User: What surface does this minibinder cover on its target, a 2EXR domain-containing protein from Leotiomycetes?

Target: MDAFKCFTKLPSELRIKIWKITFPEPRIVPIRFNRATQQYTSNTPPPAALHASIESRAVFLETYTNLILSPRHCSAVFVDLARETIYFDQLDCSPEGDLSLDLAHSPHADRILYVAIHAHVWDVLRMFRYEVLSEVNAMRNLRTLALVMSKDYDRGFQQRRIEYHGSESLIIDSESNTVGSELRDVQFAVENLRWELKHKLELQGGKGHVPNVQMWLL

Starting binder: MTLEELIKIWEEKLEKFKKIKEELKKELKEVGDENSPEAEYLKIQIRTIARVIKYVEKFLKKRREELQ

This is the structural model for those sequences.
Amino acid sequence: MDAFKCFTKLPSELRIKIWKITFPEPRIVPIRFNRATQQYTSNTPPPAALHASIESRAVFLETYTNLILSPRHCSAVFVDLARETIYFDQLDCSPEGDLSLDLAHSPHADRILYVAIHAHVWDVLRMFRYEVLSEVNAMRNLRTLALVMSKDYDRGFQQRRIEYHGSESLIIDSESNTVGSELRDVQFAVENLRWELKHKLELQGGKGHVPNVQMWLL
Amino acid sequence: MTLEELIKIWEEKLEKFKKIKEELKKELKEVGDENSPEAEYLKIQIRTIARVIKYVEKFLKKRREELQ
Repeated sequence: MDAFKCFTKLPSELRIKIWKITFPEPRIVPIRFNRATQQYTSNTPPPAALHASIESRAVFLETYTNLILSPRHCSAVFVDLARETIYFDQLDCSPEGDLSLDLAHSPHADRILYVAIHAHVWDVLRMFRYEVLSEVNAMRNLRTLALVMSKDYDRGFQQRRIEYHGSESLIIDSESNTVGSELRDVQFAVENLRWELKHKLELQGGKGHVPNVQMWLL
Repeated sequence: MTLEELIKIWEEKLEKFKKIKEELKKELKEVGDENSPEAEYLKIQIRTIARVIKYVEKFLKKRREELQ
């Protein structure tokens, strides 16, 4: 029996379930801004269902959102906000150079649950902002905020993340004295951020939500 | 904004980071006890901003190459 003929004869409910089964595992989606096209982009390939047919695209768009950060700029990035992580891996991720302003005005801010930020990008953001967590505060339902150490930003679209919790050092294939110092500094940044968020919650009388702050090795 | 405008903004920020780093170094020299908590905190800040400066310099080098 020809599989194409069998598929088209299925009830629409079954065809929809089959398309959803083809969806990939949750990704970590780097968000960048292309200055030539003036739109948000990612080096992570879109799921195949987006392009397979009109029906598969319609099913895909029920699950994946065309991510809008700055409402004045287009986006080529599609993300399942319920499952996937938005990753700010480089400084050039904001059209006007202010990520917190983008997030504060994003129509999707309340739907963003999982965010990763490269540790060096985080350091830059913190150097300009005294005790202000405006980018974190804009995402009211944020569940996870991860600070990321990574050897290679262009590498694995499906690369498995490692959450670092231990007192033991991780040895990354690089010069150990430099890596060890950076690892400790990122651990310190994570602990400091946890403290700041807990302190802010206490000042607000315990009302609100605090994301789980993590350190990831990619 | 354009790539040229982005580069100019980050060049200005880089100069501010360099000034802050020098101010922190002066503060560290004024602390009499190099082993005090204040001295340790300043050393951490200086190390962190030094990495930020290097990261921004690398970012700018890449963006300038794309402009050409």

Reply: Its two helices cover a greasy patch formed by target L91, V121, V124, M127 and F128, bordered by R35 and the acidic D92, E96, D123, E182 and D185. All structures and binding outcomes here are computed predictions, not measurements.

User: With the starting binder as the working design, what does M1L+Y55K do?

Reply: It is predicted to bind more weakly. At the binder's tip, L1 loses the backbone hydrogen bonds to target R35, Q38, P95 and E96. In helix 2, K55 keeps target L91 and H120 but loses V121. Either replacement could be responsible.

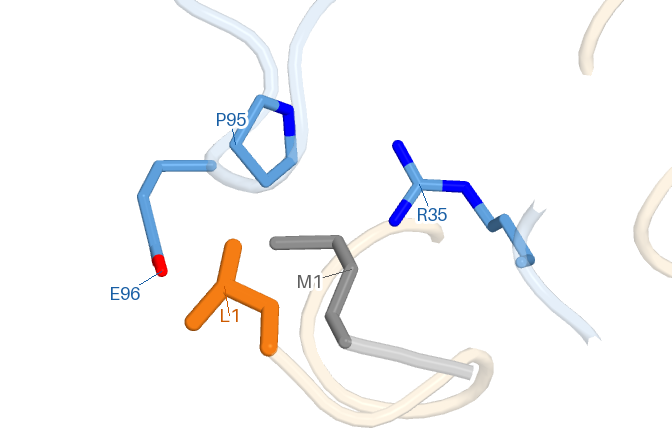
M1L beside target R35, P95 and E96, with the old side chain gray, the new one orange and target residues blue. In every panel, a dashed line is a polar contact in that particular model; the text follows the consensus of the predictions, so the two can differ.

User: And R47K+Y55A+R63D?

Reply: These replacements are expected to reduce affinity. Binder K47 preserves the salt bridge to target D185, but little A55 reaches only H120, giving up L91 and V121. Binder D63 and E66 also sit near target D92, where like charges may repel.

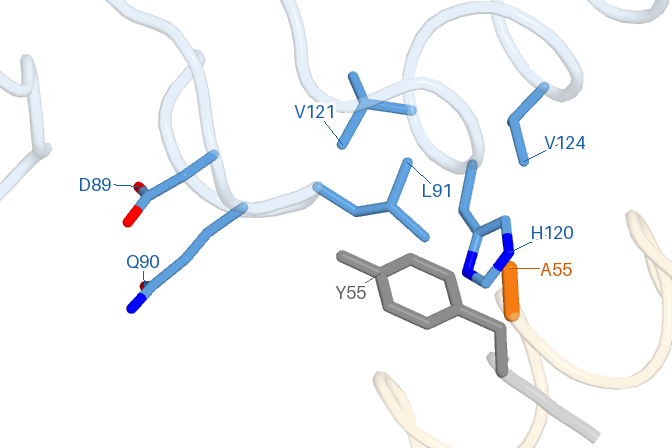
Y55A with target D89, Q90, L91, H120, V121 and V124.

User: What about L6D+T48K?

Reply: Predicted affinity is about the same, so neither is kept. In helix 1, D6 gains a salt bridge to target R35 but sits near the negative D92, effects that may cancel. Binder K48 touches target D123 and M127, as threonine does.

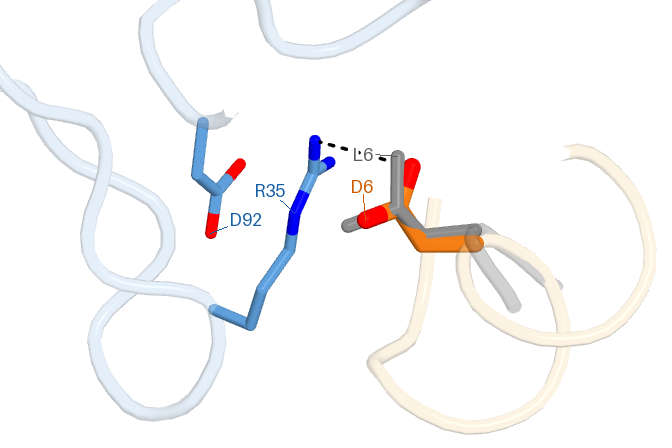
L6D with target R35 and D92.

User: How does F17Y+F59N+R63I fare?

Reply: Weaker binding is predicted. Binder Y17 keeps target M127 but loses F128, as does binder W10. On helix 2, N59 loses target D92, and I63 makes no lasting contact. Reduced aromatic cover of the greasy patch is a plausible cause.

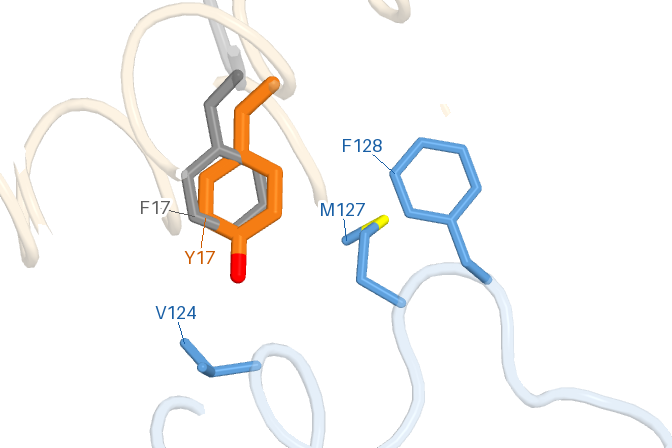
F17Y with target V124, M127 and F128.

User: And F17L+V52F?

Reply: The pair is expected to reduce affinity sharply. Binder L17 still meets target M127 and F128, but F52 trades V124 for M127, which binder I49 no longer touches. The ring may be too bulky for this central position.

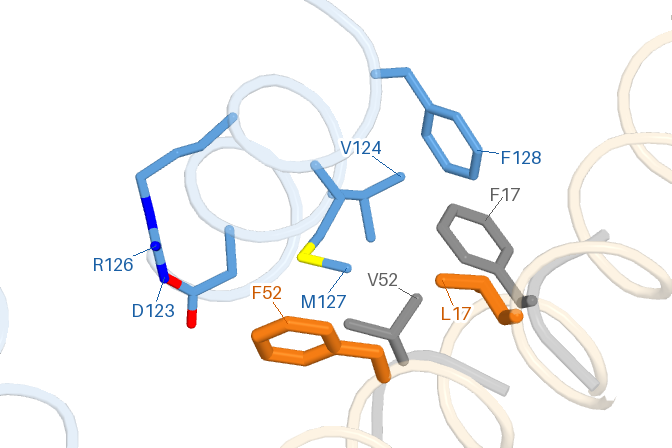
V52F and F17L with target D123, V124, R126, M127 and F128.

User: What happens with L6E+F59S?

Reply: This design is predicted to bind more weakly. Binder E6 pairs with target R35 while lying near D92, much as D6 does. Binder S59 only grazes target L91, so the missing phenylalanine ring is a suspect, though untested alone.

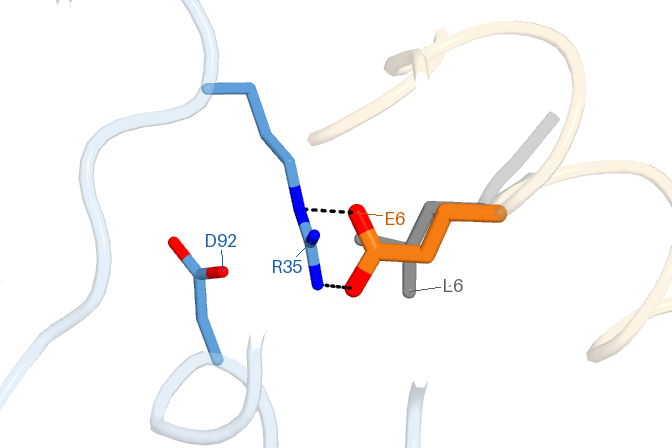
L6E with target R35 and D92.

User: How about V56I+K62P+R63Q?

Reply: Expected affinity falls. Binder I56 rests more fully against target V124, but P62 and Q63 lose their predecessors' faint contacts around Q90 and D92. Proline lacks a backbone hydrogen-bond donor and may also disturb helix 2.

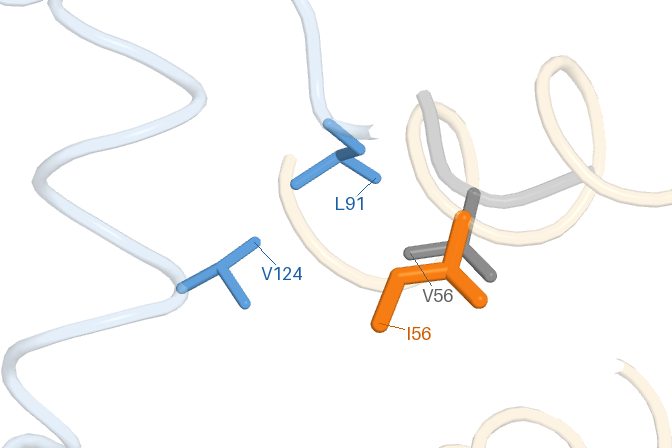
V56I with target L91 and V124.

User: And T48H+F59K?

Reply: The prediction is weaker binding. Binder H48 leaves target D123 and M127 for D185 and F188. Binder K59 keeps target L91 and hydrogen-bonds to Q90 but loses D92. The new contacts apparently fail to compensate.

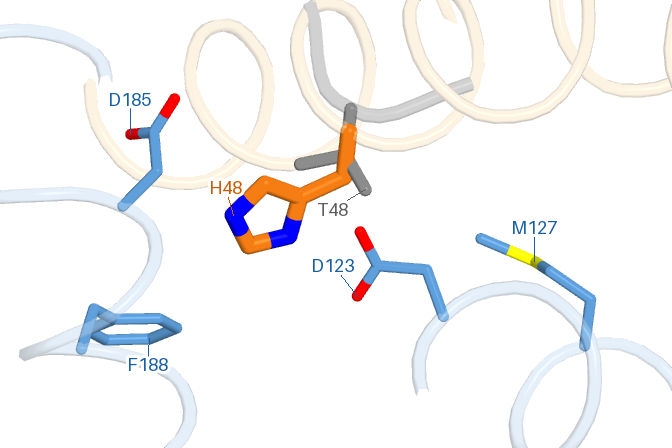
T48H with target D123, M127, D185 and F188.

User: What does L3Y+V52K do?

Reply: It is predicted to bind far more weakly. Binder Y3 gains a contact with target R35, while W10 loses F128. Binder K52 still meets target D123 and V124, but burying its charge beside the greasy patch is probably costly.

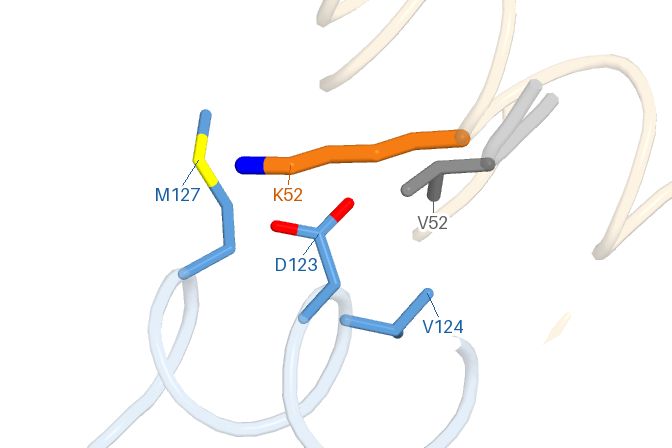
V52K with target D123, V124 and M127.

User: And I9L+K21H?

Reply: This pair is expected to enhance affinity and becomes the working design. Both original helix 1 residues lack steady target contacts. Now L9 brushes target E96, H21 stays clear, and binder V52 gains target M127. These small shifts don't clearly explain the gain.

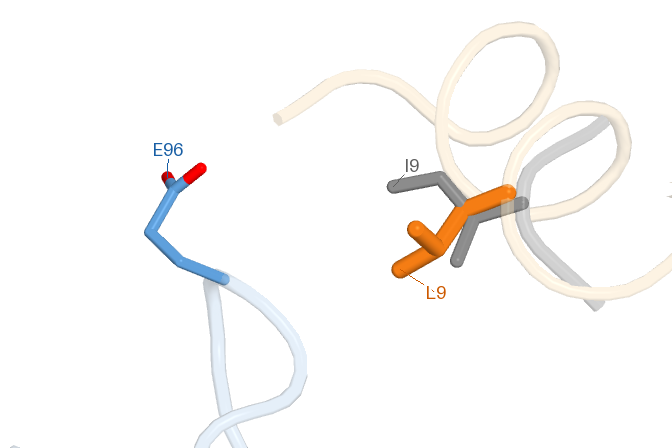
I9L with target E96.

User: What does K13R+R47K do on top of that?

Reply: Tighter binding is predicted, so both join the working design. Binder R13 keeps target F128, and its longer side chain hydrogen-bonds to the G97 backbone. Binder K47 retains the salt bridge to target D185 and adds a hydrogen bond to S181. Either new bond could help.

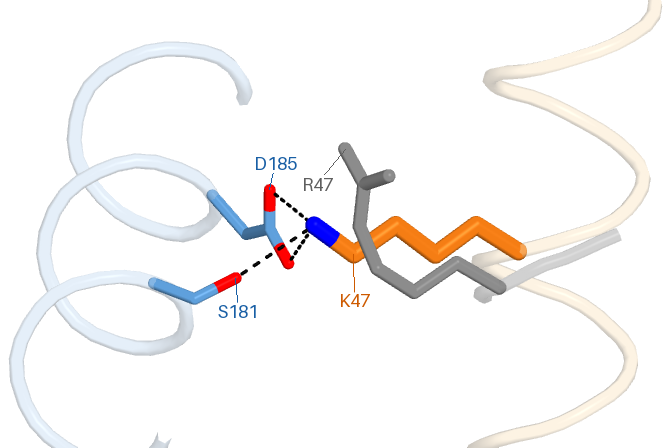
R47K with target S181 and D185.

User: How does K47R+T48V compare?

Reply: Expected affinity is essentially unchanged, and the working design stays. Binder R47 keeps the salt bridge to target D185 but loses S181, while V48 touches D123 and D185. Binder Y41 gains target F188, and binder R51 gains S181 and E182 but loses its D123 salt bridge. The exchanges seem to balance.

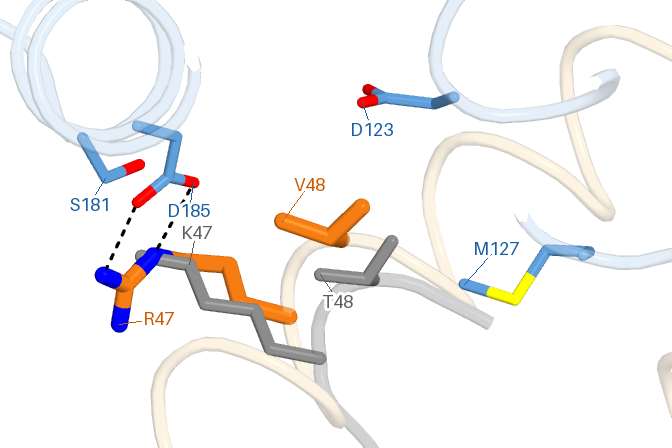
K47R and T48V with target D123, M127, S181 and D185.

User: What about I49M+R51K+Y55H?

Reply: They are expected to reduce affinity. Binder M49 still touches target M127, but K51 bridges only to D185, whereas arginine also reaches D123. Binder H55 keeps target H120 and loses L91 and V121, probably leaving greasy surface less well covered.

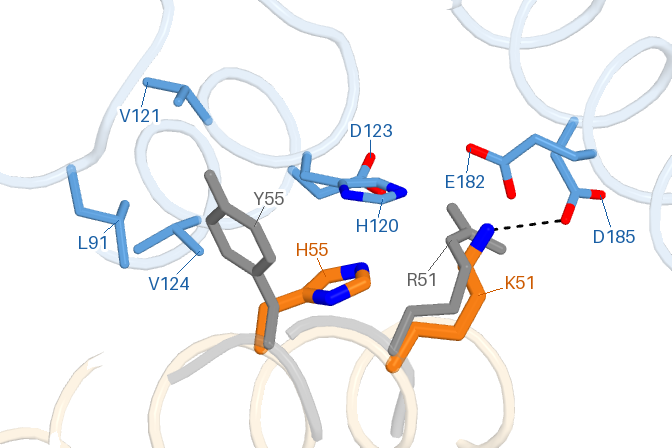
Y55H and R51K with target L91, H120, V121, D123, V124, E182 and D185.

User: And M1K+F59R?

Reply: The design is predicted to bind about as tightly, so it is not adopted. Binder K1 preserves the backbone hydrogen bonds and adds a salt bridge to target E96. Binder R59 keeps target L91, hydrogen-bonds to Q90 and pairs with D92, perhaps compensating for the lost ring.

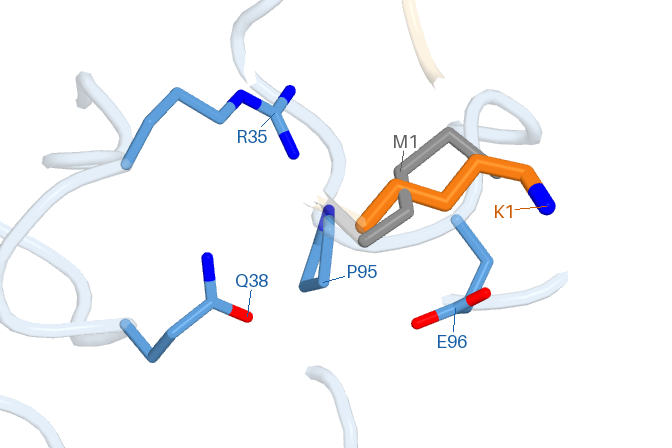
M1K with target R35, Q38, P95 and E96.

User: What does K47R+T48V+I49A do?

Reply: It is predicted to bind more tightly and becomes the working design. Binder R47 loses target S181 but keeps D185, V48 stays against D123, and A49 still touches M127. Binder I20 gains target M127, and Y41 gains F188. Since K47R+T48V alone is neutral, I49A makes the difference in this background, perhaps by letting the helices settle around target M127.

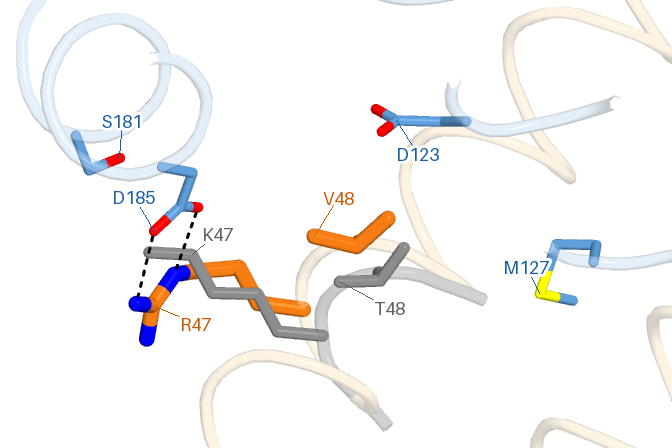
K47R and T48V with target D123, M127, S181 and D185.

User: Which design is best overall?

Reply: This last one, I9L+K13R+K21H+T48V+I49A relative to the start, with R47 restored. It is predicted to bind far more tightly than the starting binder, through a confidently modelled interface.

Final binder: MTLEELIKLWEERLEKFKKIHEELKKELKEVGDENSPEAEYLKIQIRVAARVIKYVEKFLKKRREELQ

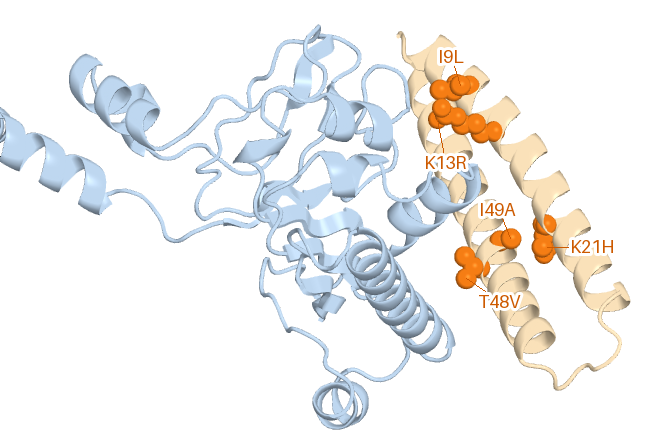
The final complex, with the target pale blue, the binder pale orange and side chains that differ from the start as orange spheres.

User: So what does this target want from a binder?

Reply: The predictions favor aromatic binder residues W10, F17, Y55 and F59 over the greasy patch from target L91 to F128, with compact V48, V52 and A49 beside D123, V124 and M127. Around that core, they favor binder R51 and arginine or lysine at 47 facing target D185, R13 reaching the G97 backbone, and R63 near D92. Binder residue 1, methionine or lysine, holds the target through backbone hydrogen bonds.

Most replacements come in groups, so the cautions are inferences. The predictions disfavor bulk or charge at binder position 52 most strongly, then losing tyrosine at 55, small polar residues at 59, and proline or acid near the end of helix 2.